The target is an HTH crp-type domain-containing protein from Actinomycetes.

Target sequence: MSGLHFAAVNAEGIVADLDLLPAAYRVLLKLRAHSEPGGRIEIDQGTIAQMLGLSRTAVNAALRDLDLALLVKKQRAGVYQLNAMLAAYASPEDAIAAVKAMPKDERLNSTDFVDRYRRAVAAYQDQLAEKRRRRDDAKRRQNLKAVS

Starting binder: QIETEDIDLVGLDDDDDDEDDGIFIFEQVFESPRSGRLRRLRFRARDKQLDRMVRIARRHMAQ

Modelled complex:
Amino acid sequence: MSGLHFAAVNAEGIVADLDLLPAAYRVLLKLRAHSEPGGRIEIDQGTIAQMLGLSRTAVNAALRDLDLALLVKKQRAGVYQLNAMLAAYASPEDAIAAVKAMPKDERLNSTDFVDRYRRAVAAYQDQLAEKRRRRDDAKRRQNLKAVS
Amino acid sequence: QIETEDIDLVGLDDDDDDEDDGIFIFEQVFESPRSGRLRRLRFRARDKQLDRMVRIARRHMAQ
């Protein structure tokens, strides 16, 4: 009969303030449209790529960005879970039960949500930079060995 | 068009406590049993008011 849409104060404004990858916004909207009540999504990445005209690499990067932002988590291959505050529910009781069960730091209306995302992105970028540095150092040591 | 009714529970309990809990916006769309028209309830509520919010929503949906 009726649908329930649950949102934090200015939830869409908060999601916009994250400054996600552009493809991540498109993937988020598409996943929300395909979600079951409660936020469960059964879809494979190839189907997401086809529906949006994106490469598999772009979809993978978008999903990683959404995971860093605590907006969509992969539960297993082909199964994703939407943040409880972005999901629709079959009843108001289901909605408040989901919100009460979610970790407080995953709530979009927490005061440090955007800051925590930005720190998570920075940490991820530092990991990538360190991996590149280690690879470059190993290559340089290899080159010195070959000359000697 | 869907007529929206705003129900602000946060303002009713301002002097109760100073918790820095975030505010929830809850929207319920339903078909009025009396008129058959679609209606939208839009709540502003804190964590401690969610049960009260559901009771109010159920009362409105029955009308």

All structures and outcomes described here were predicted by computation, and none was checked by experiment.

The first mutant changed the binder's phenylalanine 24 to leucine, glutamate 27 to aspartate, aspartate 51 to glutamate and valine 54 to glutamate, for a large predicted loss. No reliable complex emerged. Phe24, on a binder strand, had rested against target Met85, Val99 and Arg107, and helical Val54 against target Pro92, Glu93 and Ile96. Shrinking one nonpolar side chain and charging the other may both have hurt.

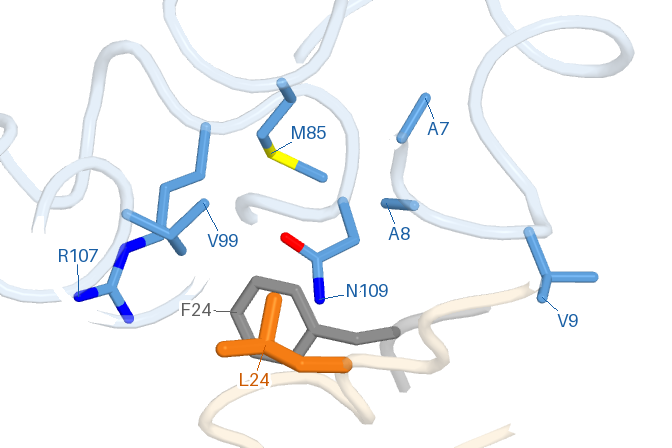
Phenylalanine 24 to leucine near target Met85, Val99 and Arg107, with old side chains gray, new ones orange and target residues blue. The close-ups each come from a single predicted structure, whose polar contacts are dashed; some don't hold up in repeat predictions, and the text doesn't count them.

Phenylalanine 24 to tryptophan, isoleucine 25 to methionine, leucine 50 to phenylalanine and aspartate 51 to threonine together brought a large predicted loss. The binding position became uncertain. Ile25 had lain against target Val9 and Leu50 against target Ile96, while threonine could not replace Asp51's salt bridge to target Lys100.

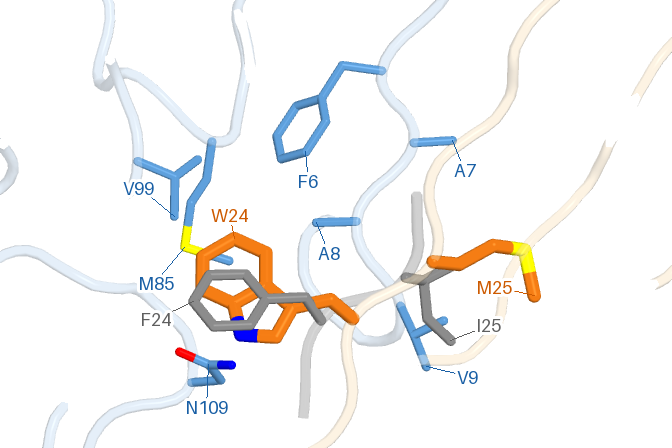
Phenylalanine 24 to tryptophan and isoleucine 25 to methionine near target Val9, Met85 and Val99.

Combining isoleucine 23 to lysine, phenylalanine 24 to tyrosine, valine 29 to phenylalanine and glutamate 31 to aspartate produced a large predicted loss, with no dependable placement. Binder residues 29 and 31 had hardly engaged the target, and Ile23 had bonded to target Asn109 through backbone. Tyrosine's hydroxyl might have suited Phe24's largely nonpolar surroundings poorly.

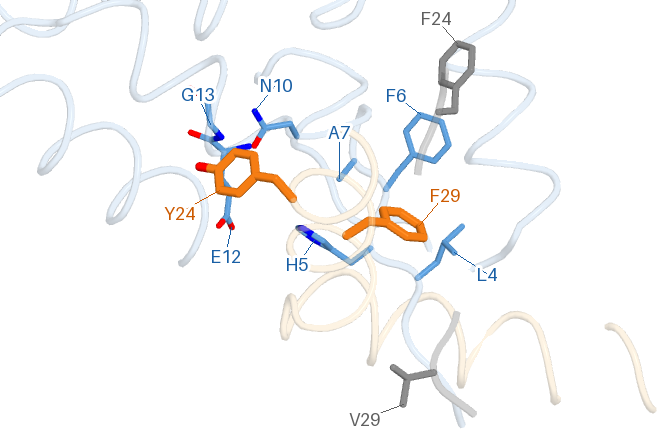
Valine 29 to phenylalanine and phenylalanine 24 to tyrosine, overlaid on the earlier pose near target His5, Phe6 and Asn10.

Phenylalanine 24 to aspartate, isoleucine 25 to threonine, glutamate 31 to arginine and aspartate 47 to glutamate gave a large predicted loss. The complex was too uncertain to interpret. Position 47 kept the charge that had paired with target Arg107, but two nonpolar strand contacts had turned polar. The starting binder remained the working design.

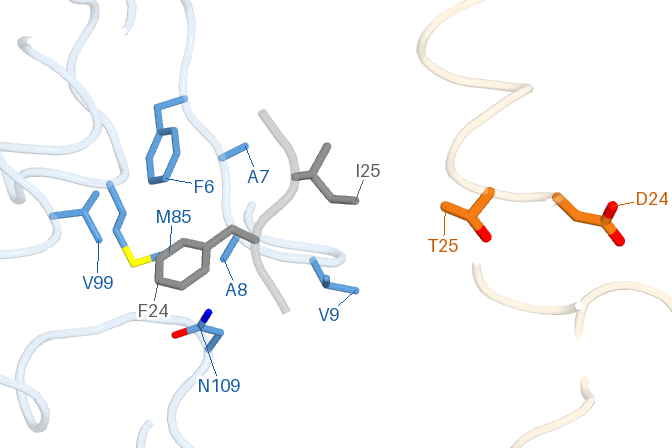
Phenylalanine 24 to aspartate and isoleucine 25 to threonine, overlaid on the earlier pose near target Val9, Met85 and Val99.

Glutamine 28 to phenylalanine yielded a predicted gain. Glutamine had only grazed target Leu4 and Pro92, whereas the ring settled against target Phe6 and Pro92. Binder Val29 also gained a backbone hydrogen bond with target His5, suggesting better pairing between the two proteins' strands. This mutant became the working design.

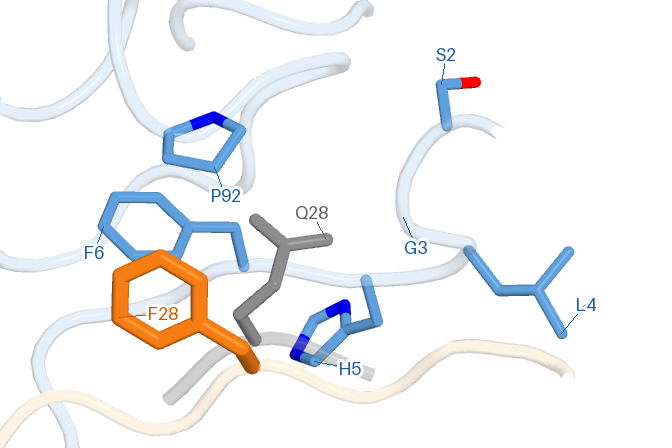
Glutamine 28 to phenylalanine near target His5, Phe6 and Pro92.

A single substitution, leucine 50 to isoleucine, caused a large predicted loss. Leucine had reached from the binder's helix to target Ile96 and Lys100, and the mutant had no trustworthy placement. Isoleucine is equally large but branches next to the backbone, so shape was probably the difficulty.

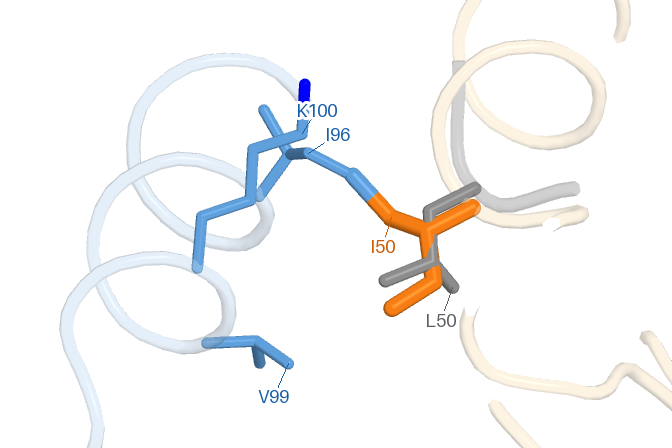
Leucine 50 to isoleucine near target Ile96, Val99 and Lys100.

Aspartate 21 to glutamate, phenylalanine 24 to aspartate, aspartate 47 to glutamate and leucine 50 to phenylalanine added up to a predicted loss. Binder Asp24 hydrogen-bonded to target Asn109 but gave up the ring's contacts with Met85, Val99 and Arg107, and its neighbors loosened from target Asn10. Those changes plausibly outweighed the rest, since binder Glu47 kept the salt bridges to target Lys104 and Arg107, and binder Phe50 additionally reached target Val99.

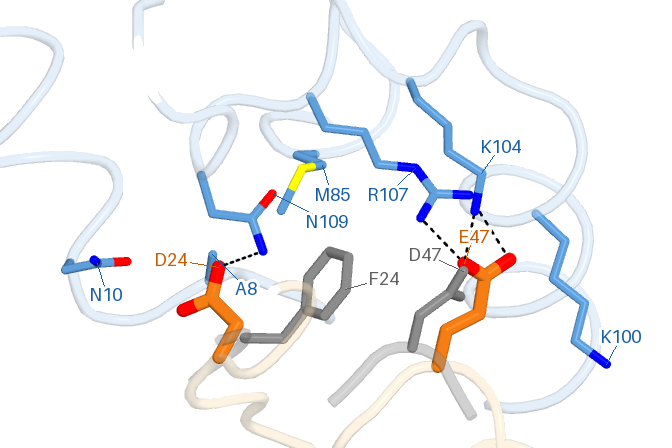
Phenylalanine 24 to aspartate and aspartate 47 to glutamate near target Met85, Arg107 and Asn109.

With glutamate 27 to tyrosine, phenylalanine 28 to serine, phenylalanine 30 to serine and arginine 58 to asparagine, the result was a large predicted loss. No convincing complex formed. Two rings had left the binder's strand, and its helix had lost the charge that paired with target Glu93, but their separate effects could not be distinguished.

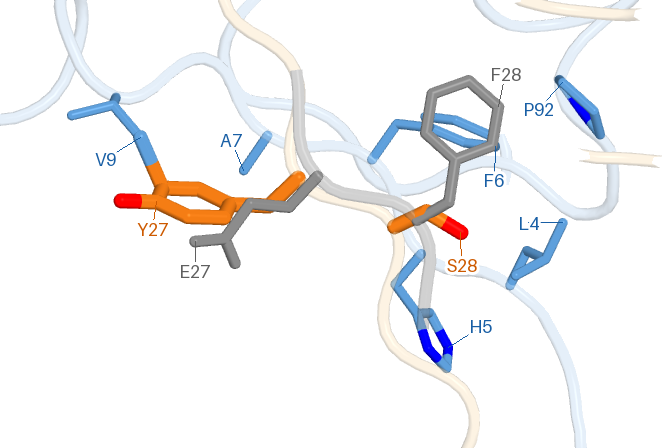
Glutamate 27 to tyrosine and phenylalanine 28 to serine near target Phe6, Val9 and Pro92.

Glycine 22 to serine, isoleucine 25 to glutamate, arginine 46 to glycine and valine 54 to alanine led to a large predicted loss. Binder Glu25 still touched target Val9 but lacked isoleucine's backbone hydrogen bonds to Val9 and Asn10. Binder Ala54 only brushed target Pro92 and Ile96, where valine had fitted closely. Both strand pairing and helix packing appeared to suffer.

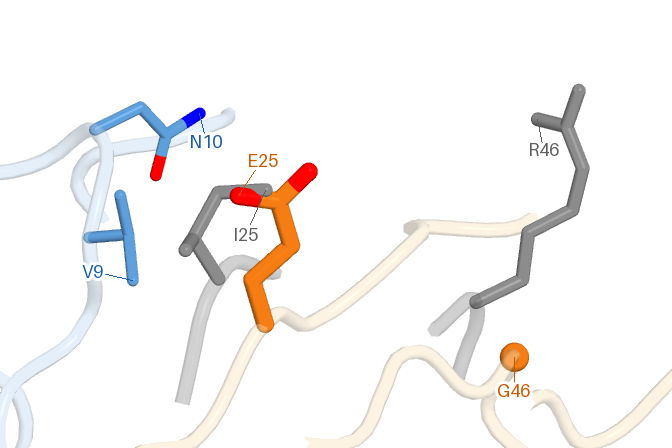
Isoleucine 25 to glutamate and arginine 46 to glycine, with target Val9 and Asn10.

Pairing glycine 22 to proline with methionine 53 to valine gave a predicted gain. Two glancing contacts became close ones: loop Pro22 met target Asn109, and helical Val53 met target Ile96. Binder Phe26 shifted from target Ala7 to Ile96, and binder Ala57 replaced Val54 against target Pro92. A stiffer loop or snugger nonpolar packing could have been responsible. Both substitutions entered the working design.

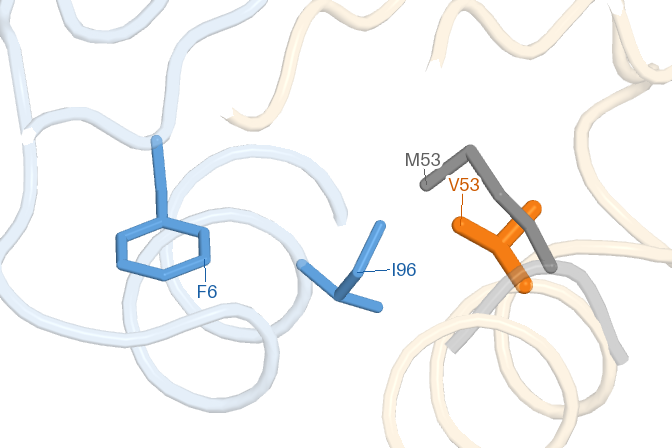
Methionine 53 to valine near target Phe6 and Ile96.

Phenylalanine 30 to threonine registered a predicted loss. The ring had only skimmed target Ser2, Leu4 and Phe6, and threonine made no lasting contact. Such faint contacts did not readily explain the result, though the ring may have supported the binder's own fold.

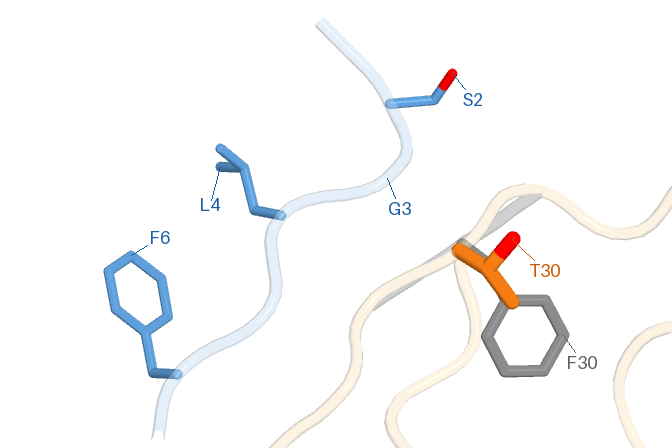
Phenylalanine 30 to threonine near target Ser2, Leu4 and Phe6.

Glutamate 27 to leucine left the prediction essentially unchanged and was not kept. Both residues lay against target Val9 and made a backbone hydrogen bond with target Ala7. That bond needs no particular side chain, which probably made the charge dispensable.

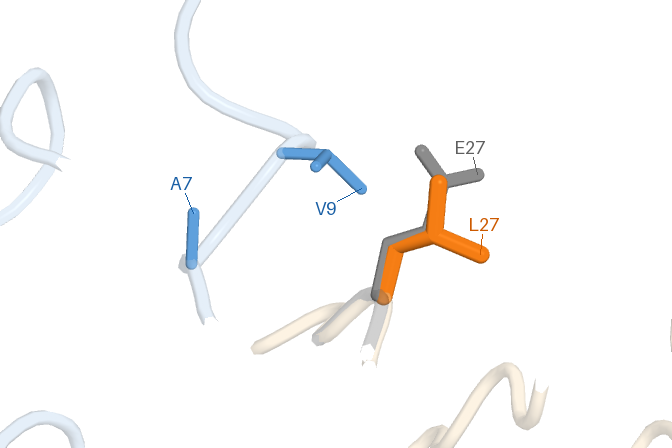
Glutamate 27 to leucine near target Ala7 and Val9.

A mutant carrying phenylalanine 24 to methionine, valine 29 to leucine, glutamate 31 to aspartate and proline 33 to alanine suffered a large predicted loss. Flexible methionine reproduced none of the ring's close packing with target Met85, Val99, Arg107 and Asn109. The backbone partner of binder residue 29 also moved from target His5 to Leu4, suggesting disturbed strand alignment.

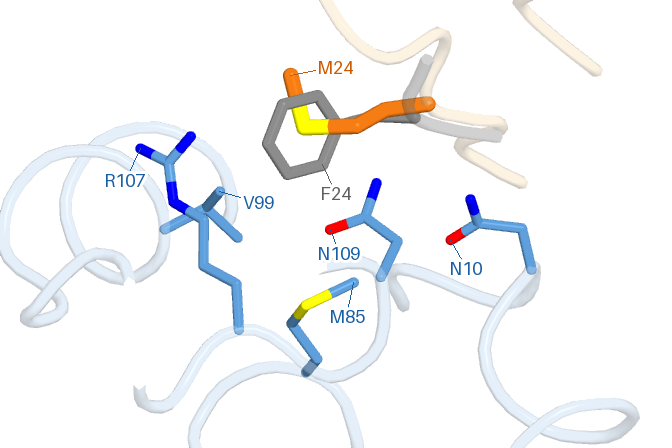
Phenylalanine 24 to methionine near target Met85, Val99, Arg107 and Asn109.

Phenylalanine 28 to serine, on its own, was predicted to be about neutral. Serine traded the packing against target Phe6 and Pro92 for a hydrogen bond to target His5. Binder Phe26 picked up target Ala7, Pro92 and Ala95, perhaps compensating, although binder Val53 left target Ile96. A ring was thus not essential at position 28 in this background, but the working design kept it.

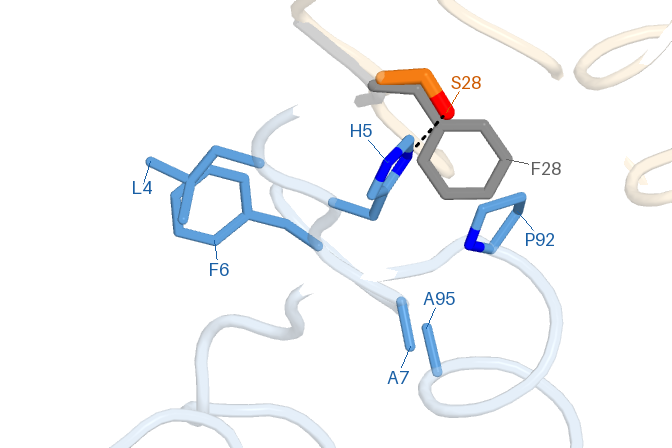
Phenylalanine 28 to serine near target His5, Phe6 and Pro92.

Valine 29 to asparagine, aspartate 47 to tyrosine, aspartate 51 to asparagine and arginine 58 to leucine resulted in a large predicted loss. The three helix substitutions removed salt bridges to target Lys104, Arg107, Lys100 and Glu93, and binder residue 29 lost its backbone bond to target His5. New packing, including binder Tyr47 against target Met85 and Val99, apparently could not compensate.

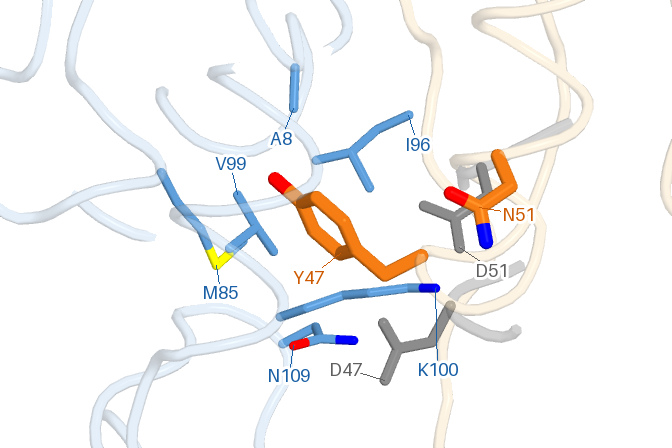
Aspartate 47 to tyrosine and aspartate 51 to asparagine near target Met85, Val99 and Lys100, with the old binder overlaid on the new pose.

Glutamine 1 to aspartate, isoleucine 25 to tyrosine, aspartate 47 to glutamate and leucine 50 to phenylalanine delivered a predicted gain and were adopted. Binder residue 1 stayed clear of the target. Binder Tyr25 kept the backbone bond to target Val9 and packed against Asn10, while binder Phe50 added target Val99 to leucine's contacts. Binder Glu47 held target Arg107, though the salt bridges to Lys104 and Lys100 disappeared. Broader nonpolar packing may have helped, but Phe50 had also appeared in losing mutants and was never tested alone.

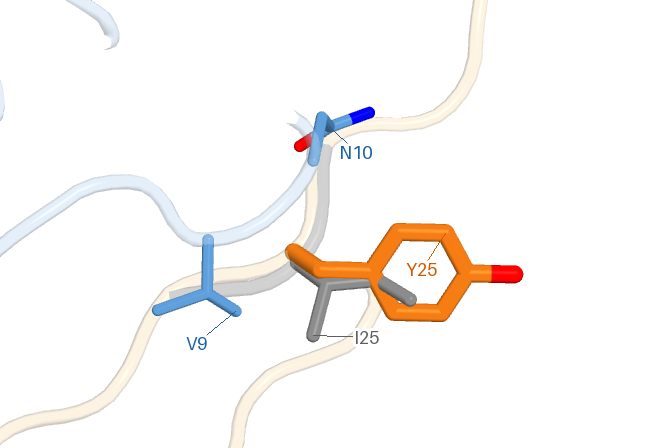
Isoleucine 25 to tyrosine near target Val9 and Asn10.

That mutant was the best overall, a large predicted gain over the start, with a confidently modelled interface.

Final binder: DIETEDIDLVGLDDDDDDEDDPIFYFEFVFESPRSGRLRRLRFRAREKQFDRVVRIARRHMAQ

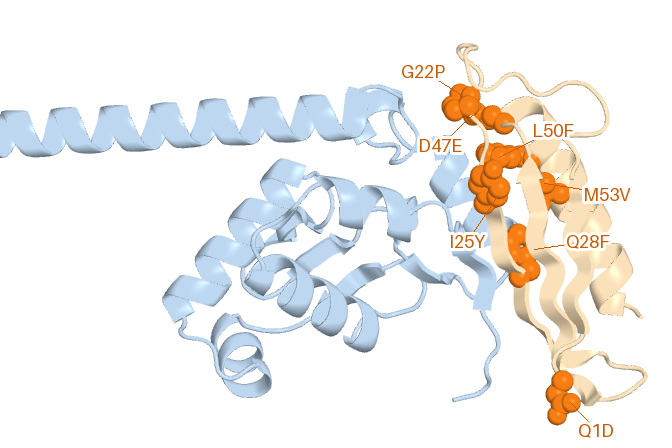
The final complex, with the target pale blue, the binder pale orange and side chains differing from the start as orange spheres.

For this target, the predictions favor a binder strand whose residues 25, 27 and 29 pair through their backbones with target Val9, Ala7 and His5. They favor phenylalanine at binder position 24, against target Met85 and Val99: every replacement accompanied a loss, though always alongside other substitutions. Binder Phe26 adds packing against target Ile96 and Val99, and Phe30 is worth keeping. Position 27 accepts glutamate or leucine, and position 28 phenylalanine or serine.

On the binder's helix, the predictions favor leucine or phenylalanine at 50 and valines at 53 and 54 around target Ile96, with Ala57 and Met61 against target Pro92. They also favor flanking that nonpolar patch with an acid at binder position 47 for target Arg107 and arginine at 58 for target Glu93. They argue against isoleucine at 50 and, less directly, against shrinking or charging position 54, disrupting the strand pairing or removing the salt bridges together.